The site considered here, on the bacterial large ribosomal subunit protein uL30, poses a problem of mixed chemistry. Arginines and lysines lie close to acidic residues and small hydrocarbon side chains, across helix, strand and loop, so an antibody Fv must accommodate both signs of charge while covering nonpolar surface.

The target sequence is: MAEKKKSKLKITLVKSLIGRPETQRRTVRALGLTRMHQTVEQNDVPQIRGMVNRIRHLVKVEEA

The starting Fv is: VH: EVQLQQSGAELVRPGASVKLSCTASGFTFTSHSIHWVKQRPEQGLEWIGRILPKNGNTRYAPKFQDKATITADTSSNTAYLQLSSLTSEDTAVYYCTRYSSDRRFVLDYWGQGTTLTVSS VL: DIQMTQTTSSLSASLGDRVTISCRASQDISDLLNWYQQKPDGTVKLLIYYASDLASGVPSRFSGSGSGTDYSLTISNLEQEDIATYFCQQMFSLVYTFGGGTKLEIK

Co-folded model of the target and the binder:
Amino acid sequence: MAEKKKSKLKITLVKSLIGRPETQRRTVRALGLTRMHQTVEQNDVPQIRGMVNRIRHLVKVEEA
Amino acid sequence: EVQLQQSGAELVRPGASVKLSCTASGFTFTSHSIHWVKQRPEQGLEWIGRILPKNGNTRYAPKFQDKATITADTSSNTAYLQLSSLTSEDTAVYYCTRYSSDRRFVLDYWGQGTTLTVSS
Amino acid sequence: DIQMTQTTSSLSASLGDRVTISCRASQDISDLLNWYQQKPDGTVKLLIYYASDLASGVPSRFSGSGSGTDYSLTISNLEQEDIATYFCQQMFSLVYTFGGGTKLEIK
């Protein structure tokens, strides 16, 4: 029996956090992003899409 | 310039299968997902599913799970939508469309559409 | 599935008018709401993404607003070329759904 693959997002931090509001910094940290140009994988679920939308100007997002 | 060129209109009989094509140019085909959308006048627009050409992974709306098969050929930059066991409910215009690869959740470029008519 | 409702299926207006097209989601979609224009020849084009951001090359007379479950598209200074059907779409959930469309005609 084949199990359905879970959808994933690859999220890369591409802009500096310097001068950004604390709420954006918290969202970046909650996604597991700690360094410029770091890429993390997250489940593609509505909660993650909402978080990405909040910081959309700071990240690059790819389907995986 | 980004383009998605779709195959021409199809007239088919019930019970047959059909394979529609969508050829991409002006962008890196393996860097985007290709999505298919069905349009009927009374039912509007319905998302069918998408493929990641890079690895062939697909995701389908539950309604289309047993109707549609999406494939891609990276050597020709072409995505395909195969529809099986055709009925009159499959008569529609079918669009391919590109998912943005940047910080947007959006279908940013659309093909011209392919009209499929299922008629006895 | 998230249901997207455009209660107005057809709208008639005069050149130069301001028109507003409404879209309601069955749940909060966190501004992950797109607007598309479909011309009579079937050509589909992105107008608005993230509820309010104007897509490249789209005239500034188009604007989007709203949040949560209630969204709208506004066209100011209506022009002949704006004859089209307008669809909202959510990409918050993994099954992407569209509103039923609003056909705009010039009287």
């Amino acid at each position: 029996m084949a199990e359905k693959k879970k959808s994933k997002l690859k999220i890369t931090l591409v802009k500096s956090l310097i001068g950004r509001p604390e709420t954006q910094r918290r969202t970046v940290r909650a996604l597991g992003l700690t360094r410029m140009h770091q890429t993390v994988e997250q489940n593609d679920v509505p909660q993650i899409r909402g978080m990405v939308n909040r910081i959309r100007h700071l990240v690059k997002v790819e389907e995986a | 310039e980004v383009q998605l060129q779709q195959s021409g209109a199809e007239l088919v009989r019930p019970g047959a299968s059909v394979k529609l094509s969508c050829t991409a140019s002006g962008f890196t085909f393996t860097s985007h997902s290709i999505h298919w959308v069905k349009q009927r006048p009374e039912q509007g627009l319905e998302w069918i599913g998408r493929i990641l050409p890079k690895n062939g992974n697909t995701r389908y709306a539950p309604k289309f799970q047993d109707k549609a098969t999406i494939t891609a050929d990276t050597s020709s930059n072409t995505a395909y939508l195969q529809l099986s066991s055709l009925t009159s409910e499959d008569t529609a215009v079918y669009y391919c469309t590109r998912y943005s690869s940047d910080r947007r959740f959006v279908l940013d470029y659309w093909g011209q559409g392919t009209t499929l008519t299922v008629s006895s | 599935d998230i249901q997207m409702t455009q209660t107005t299926s057809s709208l008639s207006a005069s050149l130069g008018d301001r028109v507003t097209i409404s879209c309601r989601a069955s749940q909060d979609i966190s501004d992950l709401l797109n607007w598309y224009q479909q011309k009579p020849d079937g050509t589909v084009k992105l107008l608005i993404y993230y509820a309010s951001d104007l897509a490249s090359g789209v005239p500034s007379r188009f604007s989007g607003s709203g949040s949560g479950t209630d969204y709208s598209l506004t066209i100011s200074n209506l022009e002949q070329e704006d004859i089209a059907t307008y669809f909202c779409q959510q990409m918050f959930s993994l099954v992407y759904t569209f509103g039923g469309g609003t056909k705009l005609e010039i009287k």

All structures and effects on binding described here come from computational prediction, and none from laboratory measurement. Numbering runs sequentially along each chain rather than by an antibody scheme. Binder residues are marked heavy or light, and unmarked residues belong to the target. Each trial is compared with the reference, the best design so far.

The first trial substitutes Y to K at position 96 of the light chain, in CDR-L3, and the predicted call is worse. The tyrosine hydrogen bonds to R49 and lies against it, whereas the variant cannot be placed with confidence. Lysine removes the ring and would bring positive charge near an arginine, either of which may be responsible.

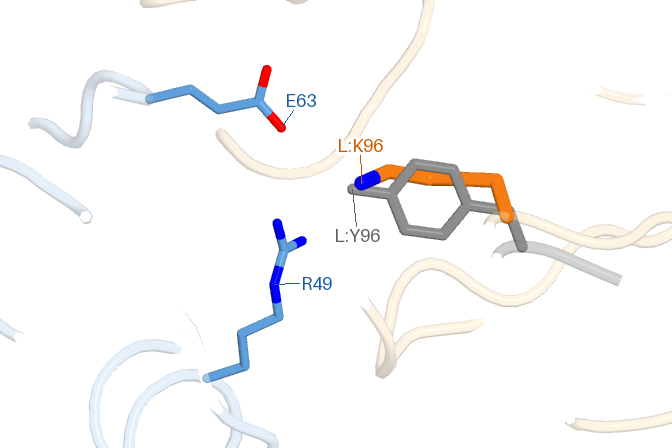
Light Y to K at position 96 near R49 and E63, with the old side chain gray, the new one orange and target residues blue. Throughout, dashed lines are the polar contacts of just the one model drawn; a bond that most other predictions lack is treated as absent in the text.

Binding is next assessed for light D to S at position 31 (CDR-L1) with light L to V at position 94 (CDR-L3); the variant is predicted to bind about as strongly as the reference. Either residue at light 31 only grazes N53, and the shorter valine gives up most of the leucine's packing on D44. Both positions appear peripheral.

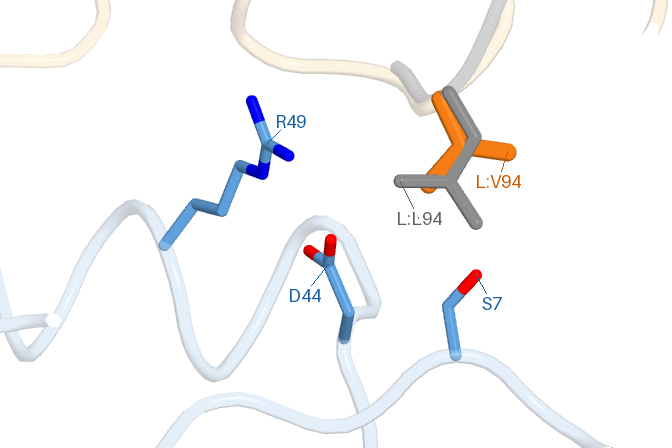
Light L to V at position 94, with S7, D44 and R49.

With heavy F to P at position 105 (CDR-H3) and light L to P at position 32 (CDR-L1), predicted binding strength seems far lower than for the reference. Heavy F105 rests on L9, R49, V52 and V61, and light L32 on R49 and N53. No reliable pose remains. The prolines remove nonpolar bulk and may distort the loops, though their effects cannot be separated.

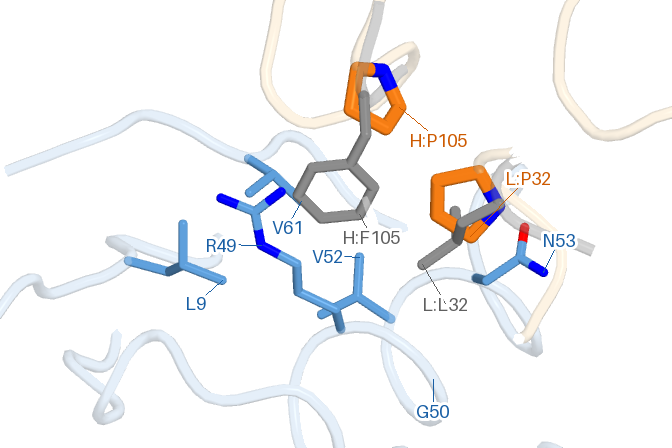
Heavy F to P at position 105 and light L to P at position 32, laid onto the earlier pose, with L9, R49, G50, V52, N53 and V61.

For heavy S to G at position 33 (CDR-H1), the predicted call is no real difference. The serine's hydrogen bond to E63 disappears, and heavy F105 and light Y50 lose some packing. Heavy R104 meanwhile gains contact with R56 and V61, which may compensate.

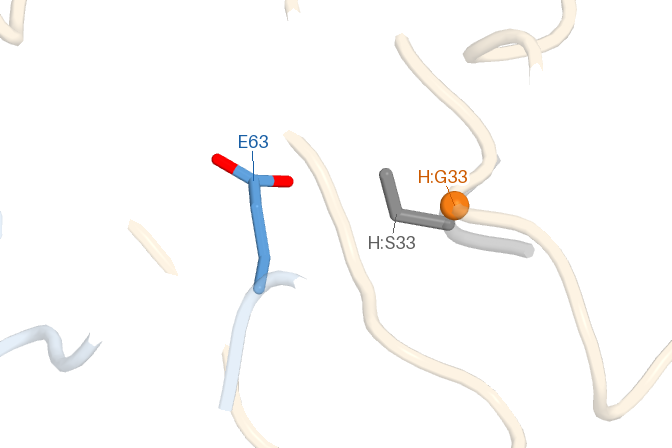
Heavy S to G at position 33, with E63.

A variant with heavy N to Y at position 57 (CDR-H2) and heavy R to D at position 103 (CDR-H3) is expected to bind about as well as the reference. The tyrosine leans on K5, which the asparagine hardly reached, while the aspartate largely surrenders the arginine's packing on V59. Despite its charge, it only brushes R56.

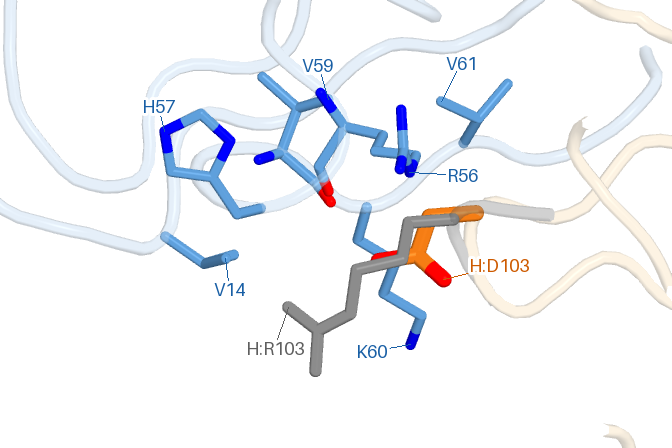
Heavy R to D at position 103, with V14, R56, H57, V59, K60 and V61.

For heavy S to R at position 33 with light S to D at position 93 (CDR-L3), computed binding seems weaker than for the reference. The heavy serine bonded to E63 and the light one skirted P46 and R49; the variant's placement is uncertain. Both new charges look complementary, but arginine may be too large here, or the aspartate may be at fault.

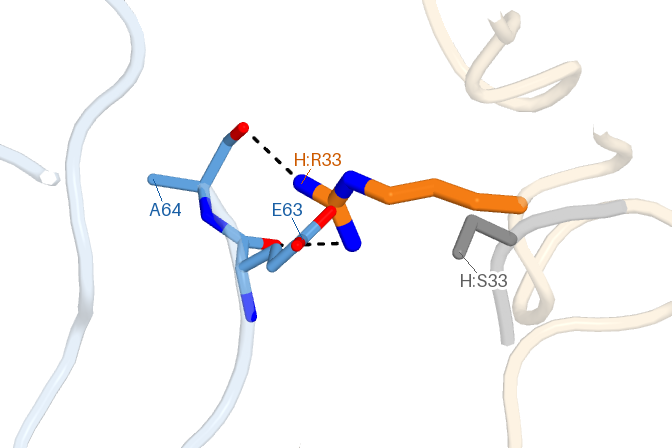
Heavy S to R at position 33, with E63 and A64.

Heavy L replaces arginine in the next substitution, R to L at position 50 (CDR-H2), and the predicted call is worse. Leucine cannot reproduce the salt bridge to E63, and no dependable pose emerges. A hydrocarbon side chain may be a poor neighbour for this carboxylate.

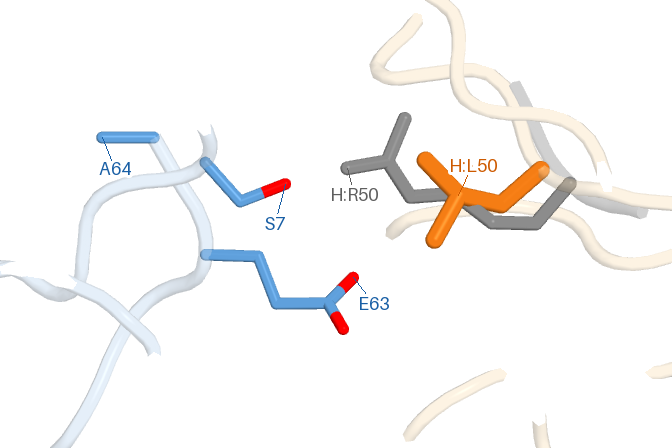
Heavy R to L at position 50, with S7, E63 and A64.

With light S to T at position 93, the variant is predicted to bind more strongly and becomes the reference. Threonine, like serine, makes only marginal contact with P46 and R49, so the contacts do not explain the gain. Its branched side chain might steady the loop.

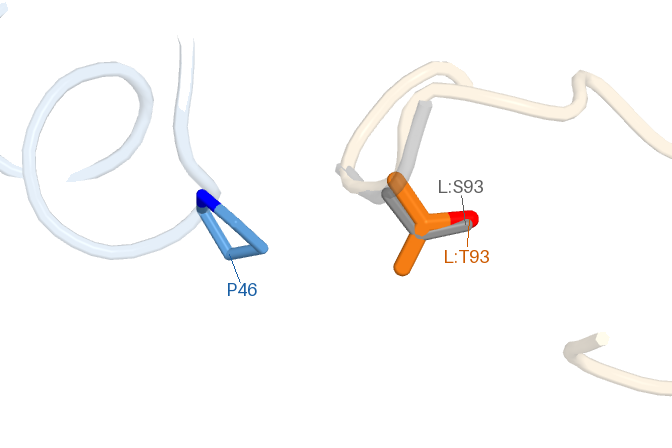
Light S to T at position 93, with P46.

For light M to S at position 91 and light F to Y at position 92, both in CDR-L3, modelled binding seems stronger, and the pair is carried forward. Light 91 keeps its backbone hydrogen bond to R49, and the ring at light 92 still covers P46. Elsewhere, heavy R59 no longer crowds the like charge of R49, but it and heavy R50 lose salt bridges to E63. Reduced repulsion may help, though neither substitution can be credited alone.

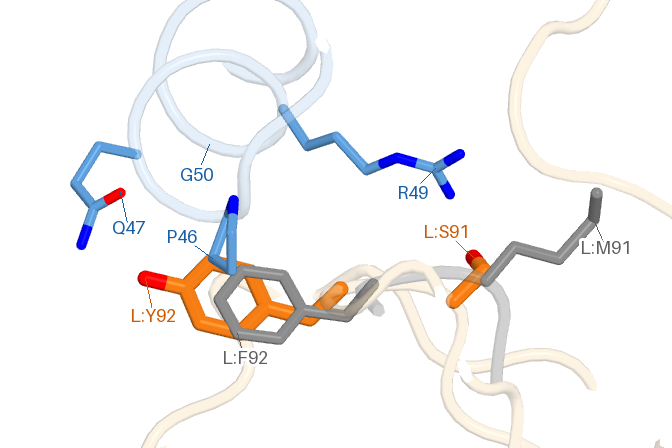
Light M to S at position 91 and F to Y at position 92, with P46, Q47, R49 and G50.

For heavy R to P at position 104 (CDR-H3) with light L to F at position 94, the predicted call is better, and this variant becomes the reference. Proline forfeits the arginine's hydrogen bonds to the backbone of R56 and V59 but stays against V61. The phenylalanine leaves D44 and just reaches R49, while heavy R50 regains its bridge to E63. That bridge, a stiffer loop or less positive charge near R56 could each contribute.

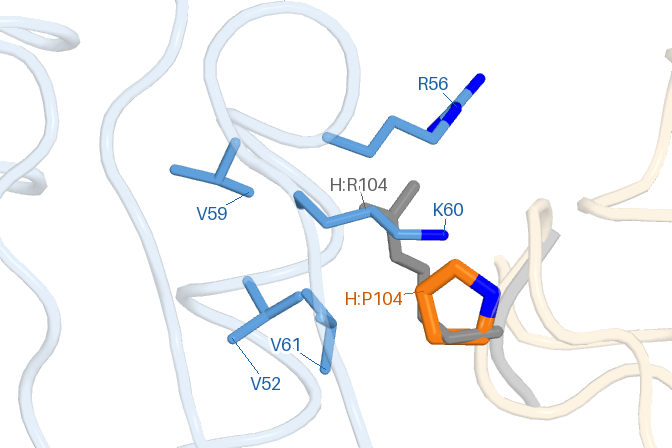
Heavy R to P at position 104, with V52, R56, V59, K60 and V61.

Heavy R to S at position 50 with light S to A at position 30 (CDR-L1) gives a variant expected to bind about as strongly as the reference, which is retained. Light 30 bonds to N53 through its backbone, so alanine serves equally. Heavy S50 loses the arginine's links to S7 and E63, but heavy R59 now packs against S7 and pairs with D44, perhaps offsetting the loss despite nearing R49.

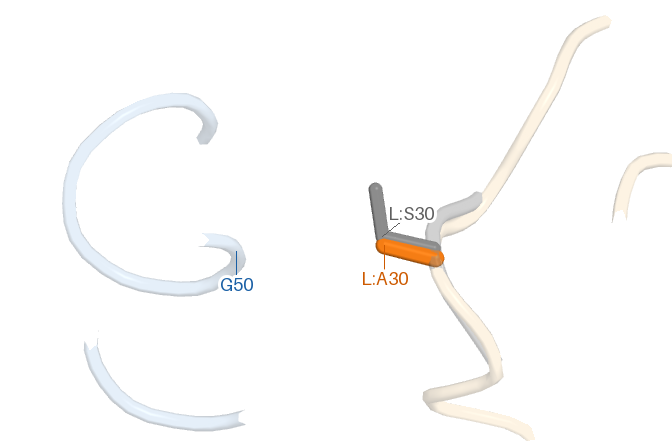
Light S to A at position 30, with G50.

With light D to N at position 53 (CDR-L2) and light Y to W at position 92, predicted binding strength seems lower. Tryptophan still covers P46, but the neutral amide cannot keep the aspartate's salt bridge to R56. The lost charge is the likelier cause, although the larger ring is not tested alone.

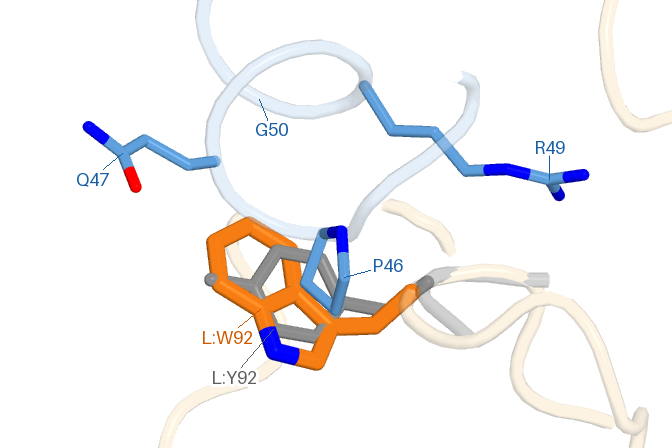
Light Y to W at position 92, with P46, Q47, R49 and G50.

For heavy S to Y at position 101 (CDR-H3), the predicted call is about level. The serine scarcely meets K60 and V61, whereas the tyrosine packs against K60 and forms a backbone hydrogen bond with it. Added contact here brings no evident benefit, and the serine stays.

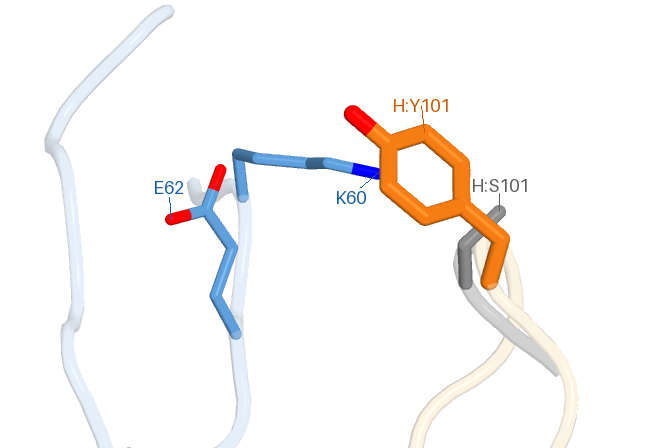
Heavy S to Y at position 101, with K60 and E62.

A variant with light Y to W at position 50 (CDR-L2) and light S to Y at position 91 is predicted to bind far less strongly than the reference. Tryptophan remains against R56, and light Y91 keeps the backbone bond to R49 while adding a hydrogen bond to N53. However, light S30 loses its bond to N53 and light Y96 its bond to R49, and heavy R59 approaches R49 as it pairs with D44. The added bulk plausibly displaces established contacts.

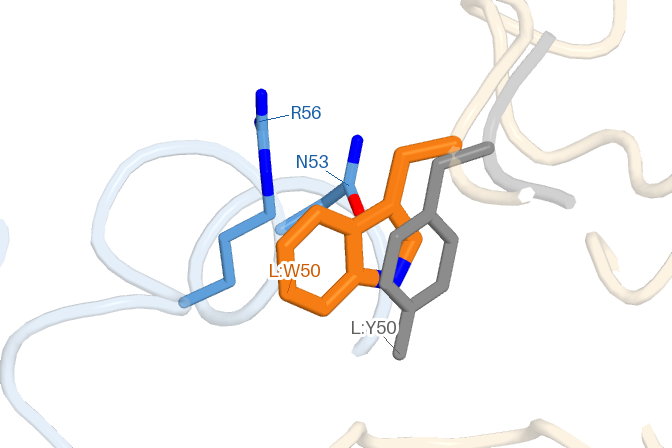
Light Y to W at position 50, with N53 and R56.

For heavy S to W at position 101 with light S to D at position 91, computed binding seems far weaker. Tryptophan gains packing on K60 and aspartate preserves the backbone bond to R49, so the contacts offer no explanation. Since tyrosine is tolerated at heavy 101, suspicion falls on the cost of confining a charge at light 91, but this is not isolated.

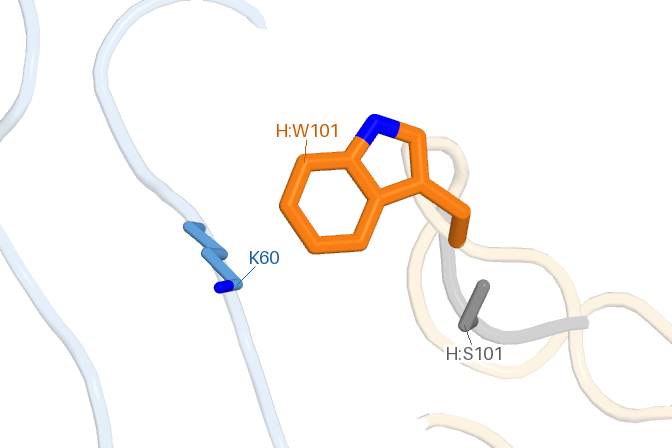
Heavy S to W at position 101, with K60.

For heavy L to F at position 52 (CDR-H2) with light D to Y at position 53, the predicted call is worse. Phenylalanine extends the leucine's packing on E63 and A64 to E62, while tyrosine abandons the bridge to R56. Heavy H35 and heavy R50 gain polar contacts with E63 and D44 respectively, but the latter nears R49, from which light L32 withdraws. Losing the acid at light 53 again accompanies a decline.

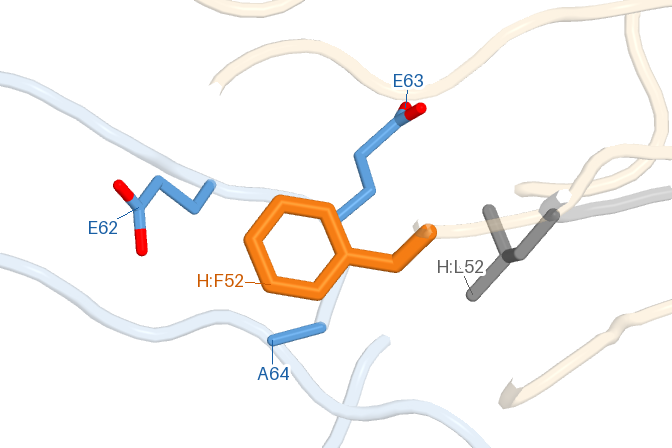
Heavy L to F at position 52, with E62, E63 and A64.

With heavy R to T at position 50, the variant is expected to bind less strongly than the reference. Threonine loses the bond to S7 and the bridge to E63, and heavy L52 lifts off E63 and A64. New links from heavy H35 to E63 and heavy K54 to E62 apparently fall short. Given the serine variant, the cost of removing this arginine seems to depend on how its neighbours rearrange.

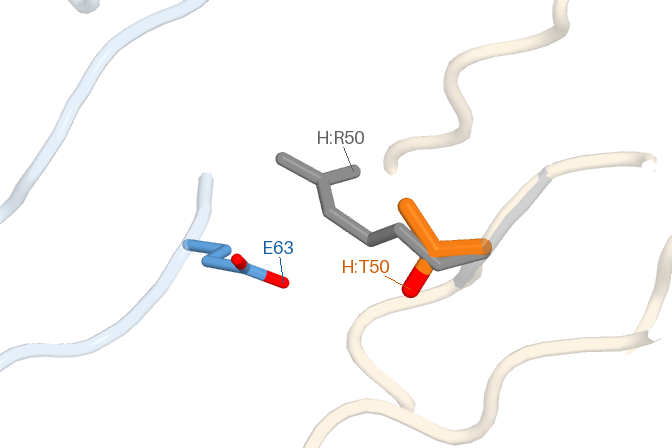
Heavy R to T at position 50, with the old binder laid onto the new pose and E63 drawn.

The best design overall carries heavy P104 and light S91, Y92, T93 and F94. Its interface is modelled with confidence, and it is predicted to bind far better than the starting Fv.

Its sequence is: VH: EVQLQQSGAELVRPGASVKLSCTASGFTFTSHSIHWVKQRPEQGLEWIGRILPKNGNTRYAPKFQDKATITADTSSNTAYLQLSSLTSEDTAVYYCTRYSSDRPFVLDYWGQGTTLTVSS VL: DIQMTQTTSSLSASLGDRVTISCRASQDISDLLNWYQQKPDGTVKLLIYYASDLASGVPSRFSGSGSGTDYSLTISNLEQEDIATYFCQQSYTFVYTFGGGTKLEIK

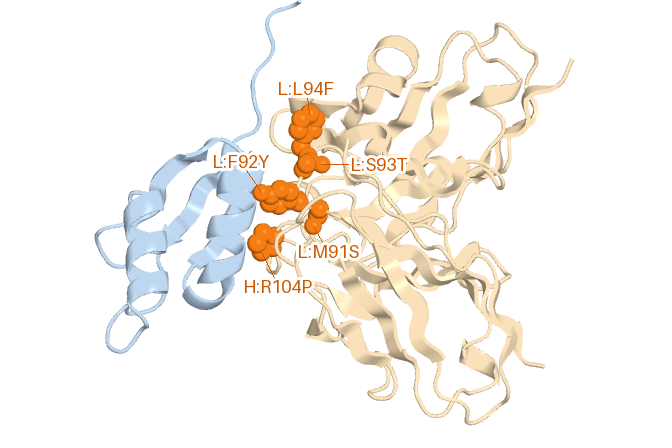
The final complex, with the target pale blue, the binder pale orange and side chains differing from the start as orange spheres.

The predictions favor a binder that surrounds R49 with a hydrogen-bonding ring at light 96, the backbone of a small neutral residue at light 91, and nonpolar side chains at light 32 and heavy 105, the last also covering L9 and V52. They favor an acid at light 53 and tyrosine at light 50 for R56, an aromatic ring at light 92 over P46, and threonine at light 93. N53 is held by the backbone of light 30, and proline at heavy 104 suffices for V61. E63 is best served by arginine at heavy 50, though that bridge is not indispensable, alongside a small residue at heavy 33 and packing from heavy L52 and Y99.

The same predictions argue against lysine at light 96 and leucine or threonine at heavy 50. On the weaker evidence of paired substitutions, they also discourage neutralizing light 53, placing bulk or charge at light 91, and introducing prolines at heavy 105 and light 32. Extra packing on K5 or K60 shows no predicted advantage.